# Nanobody designs against an OB-fold protein from Thermoproteota

The target is Nucleic acid binding OB-fold tRNA/helicase-type, from Thermoproteota.

Target sequence: MSESVTKIINLKPGMENINTAVRVLEALGTRTIDTKAGTRTLGEYIVGDDTGRVKLVVWGSKAGSLASGDVVEIRNAWVTVFKGEVQLNAGKNSSIEKLSDDAVPPADAIPDESPKAEGGAMPPRRPRSGGRFGGRGRGRGYR

Starting nanobody, numbered sequentially along the chain: QVQLVESGGGLVQPGRSLRLSCAASGYSIRFAYLAWYRQAPGKQRELVASIIYEDFTDYADSVKGRFTISRDNGKNTVYLQMNSLKPEDTAVYYCNVDQGLYWGQGTQVTVSS

Predicted structure:
């Protein structure tokens, strides 16, 4: 028995080992980032299922392998939050496998809903940091 | 509950080094977008360095070559090694997870003669 499929609307910060079935709604292109170990490629997409839509980032050799309209199962994906939005990610230890076109609703039947990141705001100007003398100084060394 | 606890700030002379640490609890940093930001008095908070999946890093132009972001997934901790410090590096430094999802309380770095 395969692992259960996670619905797009239920994606939450910190989730790992995600399996999901999605339609590629838009290919946003590929780009490269420089790292101290060299240049890495990623591909960006909007994907969706019957519950909503989310940005997908595909890292490495699979970047650029998807096109609008593709229906795929992604296994061993994970969530990050980027600029306040939940994103789904697939990397070298993920798989992306084609599914039949009817495994996911057509694009016009996919809701315009997206999973929401819930989390902290910017730190307060002088947070209730761990408290020697509380917040008179810069925020260091308290709660 | 998620906590980010920064340490390693202080007062140093120009040309010296500091290493900042940010220990996370309640949230795995393994796949997270990790960053250090800084804010000098009267200035906007700016991105200093970031590290993401498979240790892809990016740096502000003003610190490139001098600062190094790294992480230790086993200790759930992200680091900022700051070499060749300049007075312009004086700021409160903040640890950040997932582009603002969680923030540390900040640690002061002051570089002056």
């Amino acid at each position: 028995m395969s692992e259960s499929v996670t619905k797009i609307i239920n994606l939450k910060p910190g989730m790992e080992n995600i399996n999901t079935a999605v339609r590629v709604l838009e290919a946003l292109g590929t780009r490269t980032i420089d790292t101290k170990a060299g240049t890495r490629t990623l591909g960006e997409y909007i994907v969706g299922d019957d519950t909503g839509r989310v940005k997908l980032v595909v890292w490495g050799s699979k970047a650029g392998s998807l096109a609008s309209g593709d229906v795929v199962e992604i296994r061993n994906a994970w969530v990050t939050v980027f600029k306040g939005e939940v994103q789904l990610n697939a990397g070298k230890n993920s798989s992306i496998e084609k599914l039949s076109d009817d495994a996911v609703p057509p694009a016009d039947a996919i809701p315009d809903e997206s999973p929401k990141a819930e989390g902290g705001a910017m730190p307060p100007r002088r947070p209730r940091s761990g408290g020697r003398f509380g917040g008179r100084g810069r925020g260091r060394g308290y709660r | 509950q998620v906590q980010l606890v920064e340490s390693g700030g202080g007062l140093v002379q120009p040309g010296r080094s500091l290493r900042l640490s940010c220990a996370a609890s309640g949230y795995s940093i393994r796949f997270a977008y990790l960053a250090w930001y800084r804010q000098a008095p009267g200035k906007q908070r700016e991105l200093v360095a970031s590290i993401i999946y498979e240790d892809f890093t990016d740096y502000a132009d003003s610190v490139k070559g001098r600062f190094t972001i790294s992480r230790d997934n086993g200790k759930n901790t992200v680091y900022l090694q700051m070499n060749s410090l300049k007075p312009e590096d004086t700021a409160v430094y903040y640890c950040n997870v997932d582009q603002g999802l969680y923030w540390g309380q900040g640690t002061q770095v002051t570089v002056s003669s």

All structures and outcomes here are computed predictions, not laboratory measurements.

## Glycine in place of Phe31

With glycine in place of Phe31 in CDR1, the modelled interaction gets much weaker. The phenylalanine rests against the target's Glu16 and Trp78. Glycine has no side chain to fill that space, and no reliable pose emerges.

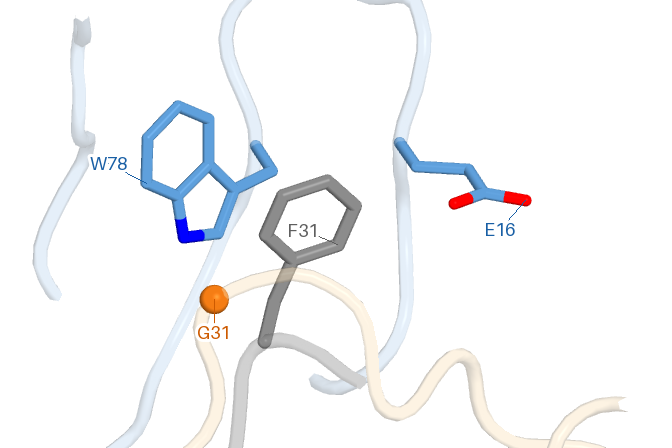
Glycine in place of Phe31 near target Glu16 and Trp78, with the old side chain gray, the new residue orange and target residues blue. The close-ups each come from a single predicted structure, whose polar contacts are dashed; the discussion ignores those that don't recur across predictions.

## Leucine in place of Tyr53, glycine in place of Asp98

This pair comes out far behind in the prediction, with an uncertain pose. In the baseline, Tyr53 in CDR2 touches target Trp59, Trp78 and Gly91 and hydrogen-bonds to the Lys92 backbone. Asp98 in CDR3 bonds to the backbone of target Val81. Neither new side chain can hydrogen-bond, so either change could be responsible.

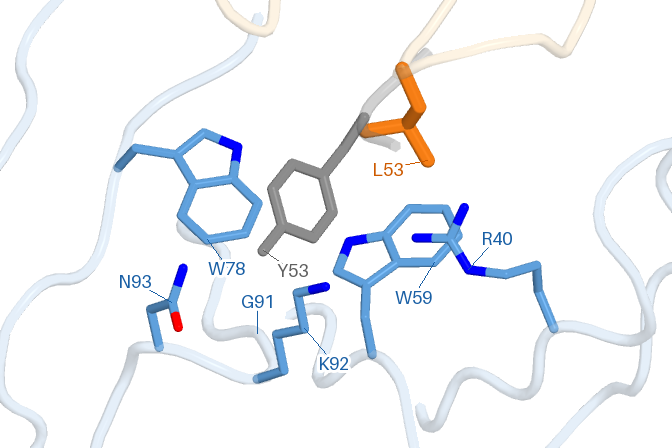
Leucine in place of Tyr53, with target Trp59, Trp78, Gly91 and Lys92.

## Phenylalanine in place of Tyr102

Removing this CDR3 hydroxyl leaves the prediction about level. Tyrosine only grazes target Glu118 to Gly120, while phenylalanine meets target Ala121. The pose shifts, and binder Asp98 loses its bond to target Val81. The hydroxyl seems dispensable, but the baseline stays.

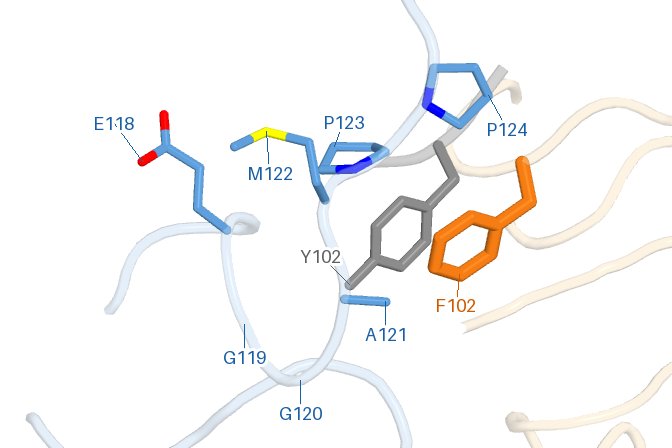
Phenylalanine in place of Tyr102, along target Glu118 to Pro124.

## Asparagine in place of Asp98

The calculation disfavors this change and cannot place the binder confidently. Aspartate lies against target Thr80 and Val81, bonding to the latter's backbone. Asparagine is similar in size but neutral, suggesting that a carboxylate suits this site better.

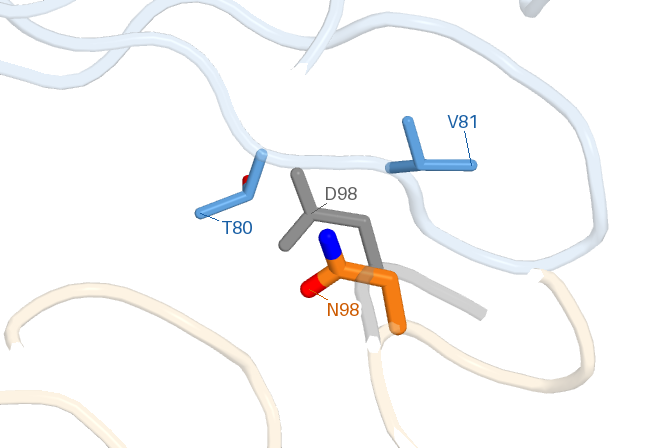
Asparagine in place of Asp98, beside target Thr80 and Val81.

## Proline in place of Phe56

Proline at this CDR2 position roughly ties the baseline by the score and is not kept. It retains phenylalanine's contacts with target Thr35 and Arg40 but loses Ile33 and Trp59. In the shifted pose, binder Leu101 gains a backbone hydrogen bond to target Ala121, which may compensate.

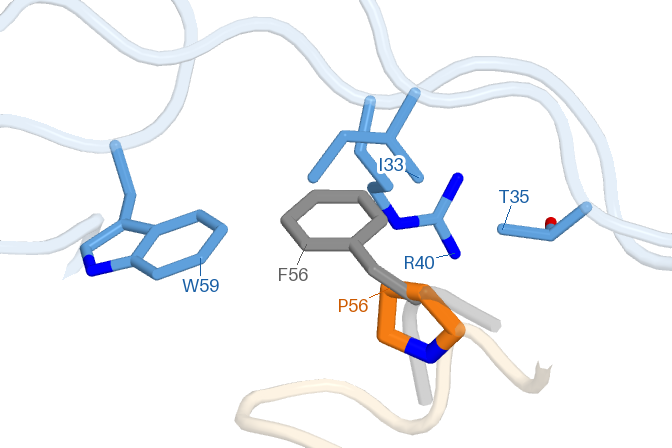
Proline in place of Phe56, with target Ile33, Thr35, Arg40 and Trp59.

## Isoleucine in place of Phe31, aspartate in place of Glu54

Together these changes weaken the modelled interaction and leave no trustworthy pose. They replace the ring against target Glu16 and Trp78 and shorten the CDR2 acid that forms a salt bridge with target Lys92. Their effects cannot be separated.

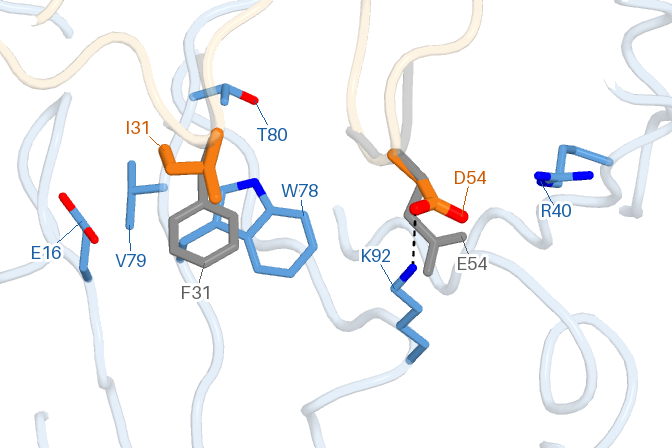
Isoleucine in place of Phe31 and aspartate in place of Glu54, with target Glu16, Arg40, Trp78 and Lys92.

## Isoleucine in place of Phe56

This design comes out ahead in the prediction and becomes the baseline. Like phenylalanine, isoleucine touches target Ile33, Thr35, Arg40 and Trp59, so a branched aliphatic group apparently suffices. As the pose shifts, binder Glu54 leaves its salt bridge with target Lys92 for Arg40, and binder Asp98 loses its hydrogen bond to target Val81. The contacts alone do not explain the gain.

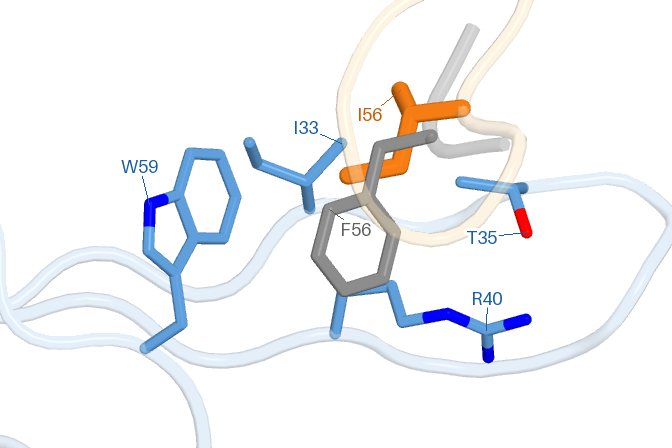
Isoleucine in place of Phe56, with target Ile33, Thr35, Arg40 and Trp59.

## Glycine in place of Ser28

The calculation shows no clear preference, so this CDR1 change is not kept. Serine only brushes target Glu16, and glycine makes no lasting contact. Elsewhere, binder Glu54 returns to target Lys92, binder Asp55 forms a salt bridge with target Arg40, and binder Tyr53 leaves target Gly91.

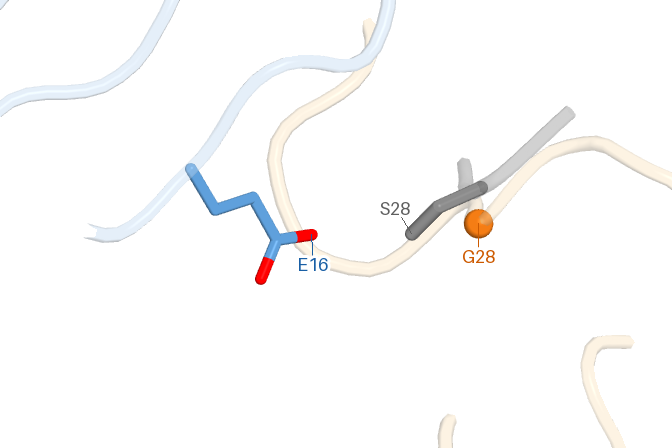
Glycine in place of Ser28, near target Glu16.

## Tyrosine in place of Phe31, methionine in place of Asp98

The resulting design is far inferior by the score. Tyrosine keeps target Trp78 but loses Glu16. Methionine touches target Pro13 as well as Val81, but lacks the carboxylate. The shifted pose also breaks binder Tyr27's hydrogen bond to the target Gly14 backbone. Either change could cause the decline.

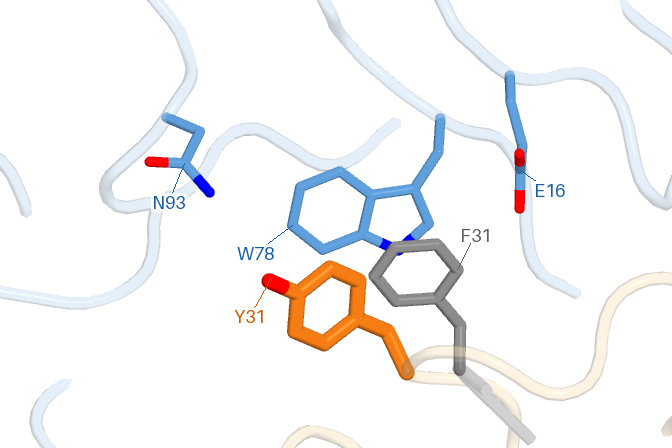
Tyrosine in place of Phe31, with target Glu16, Trp78 and Asn93.

## Phenylalanine in place of Leu101

The modelled interaction gets weaker with this CDR3 change. Leucine touches target Pro13 and Gly119. Phenylalanine adds target Val81, Ala117, Glu118 and Gly120, plus a backbone bond to Ala121. The contacts do not explain the loss, though the bulkier ring may shift the pose unfavorably.

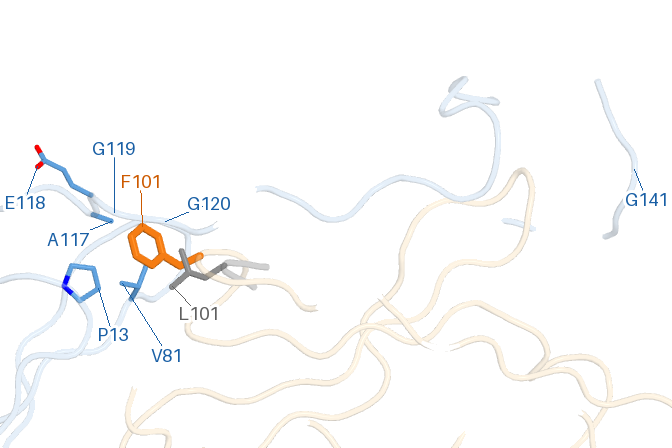
Phenylalanine in place of Leu101, with target Pro13, Val81 and Ala117 to Gly120.

## Tyrosine in place of Glu54, threonine in place of Leu101

The calculation strongly disfavors this pair and yields no dependable pose. Tyrosine cannot reproduce glutamate's salt bridge with target Arg40, and threonine offers less nonpolar surface than leucine to target Pro13 and Gly119. Both losses may matter.

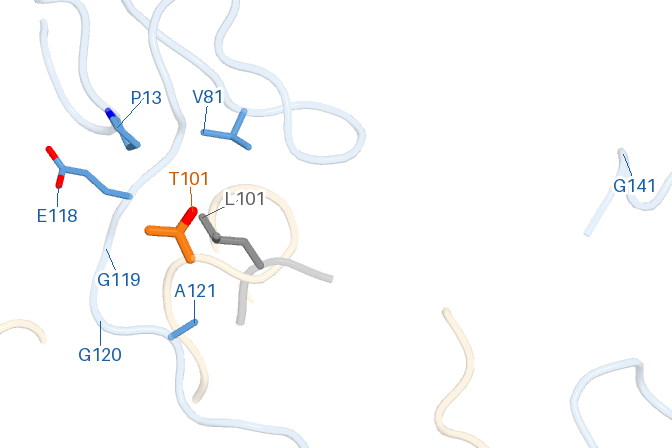
Threonine in place of Leu101, with target Pro13, Val81 and Glu118 to Ala121.

## Arginine in place of Tyr53, glutamine in place of Ile56

This design falls far behind in the prediction, and its placement is uncertain. Both original residues lie against target Trp59, and the tyrosine also meets target Trp78. Making both more polar plausibly spoils this hydrophobic packing.

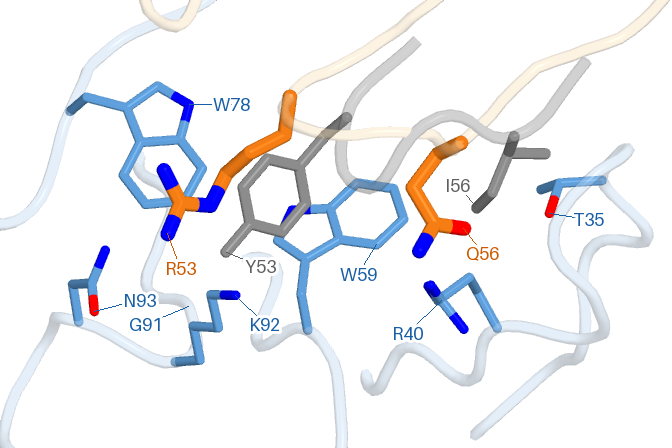
Arginine in place of Tyr53 and glutamine in place of Ile56, with target Arg40, Trp59 and Trp78.

## Threonine in place of Tyr27, phenylalanine in place of Leu101

By the score, this combination is inferior. In CDR1, tyrosine covers target Pro13 and Gly14 and bonds to the Gly14 backbone, which threonine scarcely reaches. Phenylalanine meets target Val81, Ala117 and Gly120, leaving Pro13. It is already disfavored alone, so threonine's share is unclear.

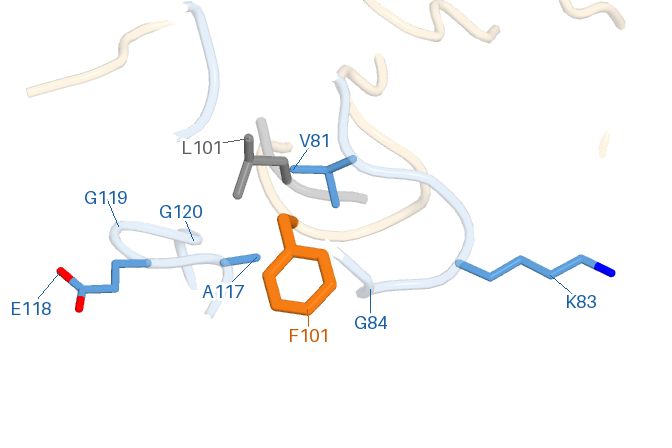
Phenylalanine in place of Leu101, with target Val81 and Ala117 to Gly120.

## Histidine in place of Phe31, threonine in place of Tyr53

The modelled interaction weakens sharply, and no convincing pose remains. Both original rings lean on target Trp78. Histidine is more polar than phenylalanine and threonine much smaller than tyrosine, so together they probably cover it poorly.

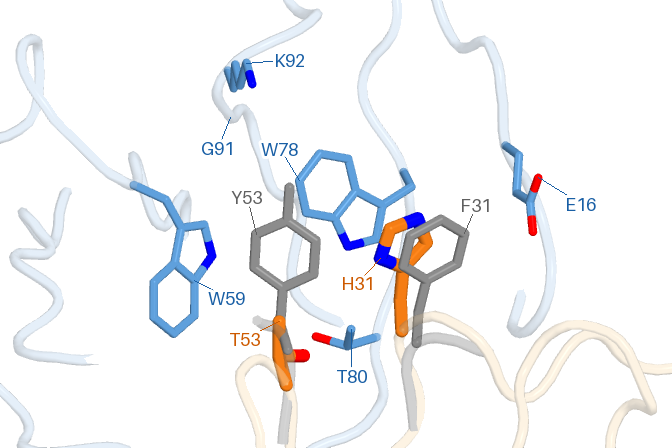
Histidine in place of Phe31 and threonine in place of Tyr53, with target Glu16, Trp59 and Trp78.

## Glutamate in place of Asp98, serine in place of Gln99

The calculation favors this CDR3 pair, and both changes enter the baseline. Where aspartate now touches only target Val81, glutamate also reaches Thr80 and restores the Val81 backbone hydrogen bond. Serine keeps glutamine's contact with target Phe82 and its bond to the Lys83 backbone, while binder Tyr53 leaves target Gly91. The longer acid may help, but neither change is tested alone.

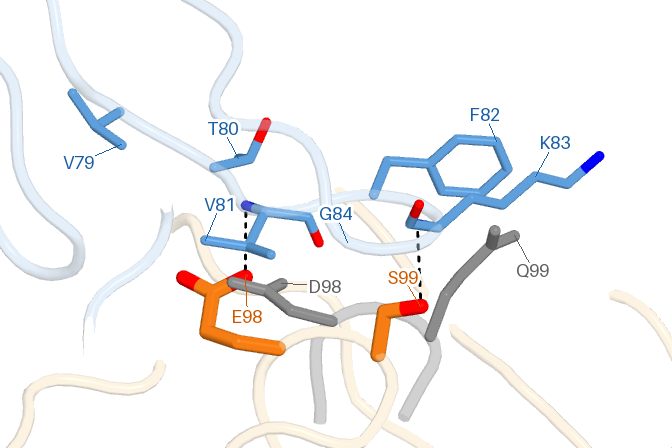
Glutamate in place of Asp98 and serine in place of Gln99, along target Val79 to Gly84.

## Asparagine in place of Tyr33, aspartate in place of Glu54

The modelled interaction gets much stronger, and both changes are carried forward. In CDR1, asparagine trades tyrosine's packing on target Phe82 for contact with Thr80 and a hydrogen bond to the Val81 backbone. Aspartate keeps glutamate's salt bridge and backbone bond with target Arg40, but loses Trp59. Binder Ser99 moves its hydrogen bond from target Lys83 to Val81.

Converging bonds on that backbone may explain the gain, though the credit belongs to the pair. The same aspartate appears earlier in a disfavored design, so its value may depend on context.

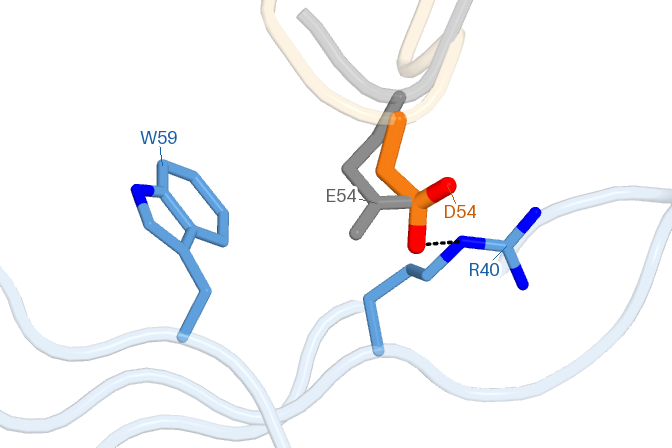
Aspartate in place of Glu54, with target Arg40 and Trp59.

## Histidine in place of Arg30, tyrosine in place of Leu101

These changes come out far behind in the prediction. In CDR1, arginine forms a salt bridge with target Glu16, which the shorter, mostly neutral histidine hardly touches. Tyrosine keeps target Pro13 and bonds to the Glu118 backbone, but trades packing on Glu118 and Gly119 for Ala117 and Gly120. The lost charge pair and the added bulk may both contribute.

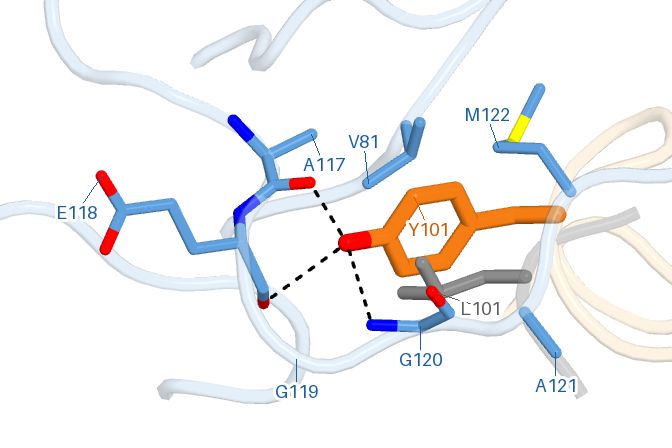
Tyrosine in place of Leu101, with target Val81 and Ala117 to Met122.

## Leucine in place of Tyr27

Leucine is disfavored by the calculation. It still touches target Gly14 but loses tyrosine's hydrogen bond to that backbone and its packing on target Pro13. Nonpolar bulk alone seems insufficient here.

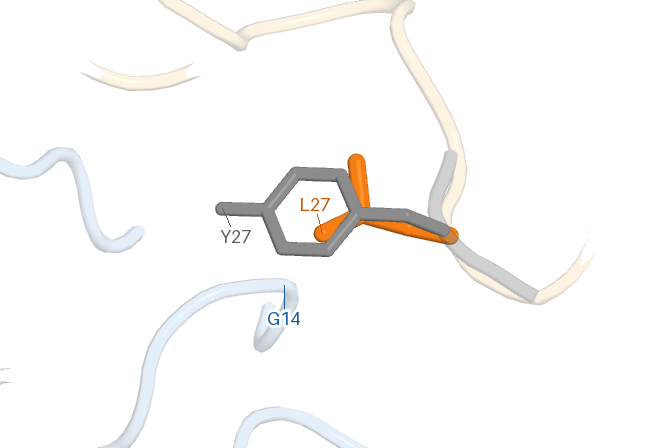
Leucine in place of Tyr27 near target Gly14, with the old binder laid onto the new pose.

## What the predictions favor

The best design carries Asn33, Asp54, Ile56, Glu98 and Ser99. It is far ahead of the start in the prediction, with a confidently modelled interface.

Its sequence: QVQLVESGGGLVQPGRSLRLSCAASGYSIRFANLAWYRQAPGKQRELVASIIYDDITDYADSVKGRFTISRDNGKNTVYLQMNSLKPEDTAVYYCNVESGLYWGQGTQVTVSS

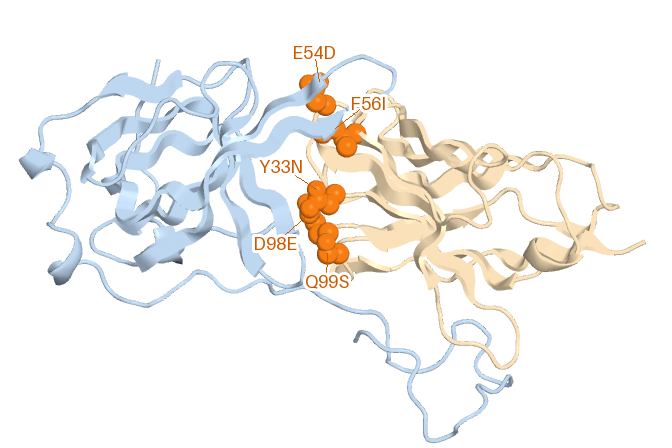
The final complex, with the target pale blue, the binder pale orange and side chains that differ from the start as orange spheres.

The predictions favor hydrogen-bonding partners for the target's Val81 backbone: binder Asn33, Ser99 and an acid at position 98, here glutamate. They also favor hydrophobic cover for the target's tryptophans, with binder Phe31 on Trp78, Tyr53 on both Trp59 and Trp78, and Ile56 between Trp59 and Ile33.

Around these, the best design pairs binder Arg30 with target Glu16 and binder Asp54 with target Arg40. Binder Tyr27 supplies a ring and a hydrogen bond at target Pro13 and Gly14, while binder Leu101 provides a moderately sized aliphatic group beside target Pro13. Binder positions 28 and 102 tolerate the changes tried.

The predictions argue against stripping the side chain from binder position 31, neutralizing 98, shortening 27 or putting a ring at 101. Designs that replace Tyr53 or remove either charge pair also fall behind, although those changes are only tested alongside others.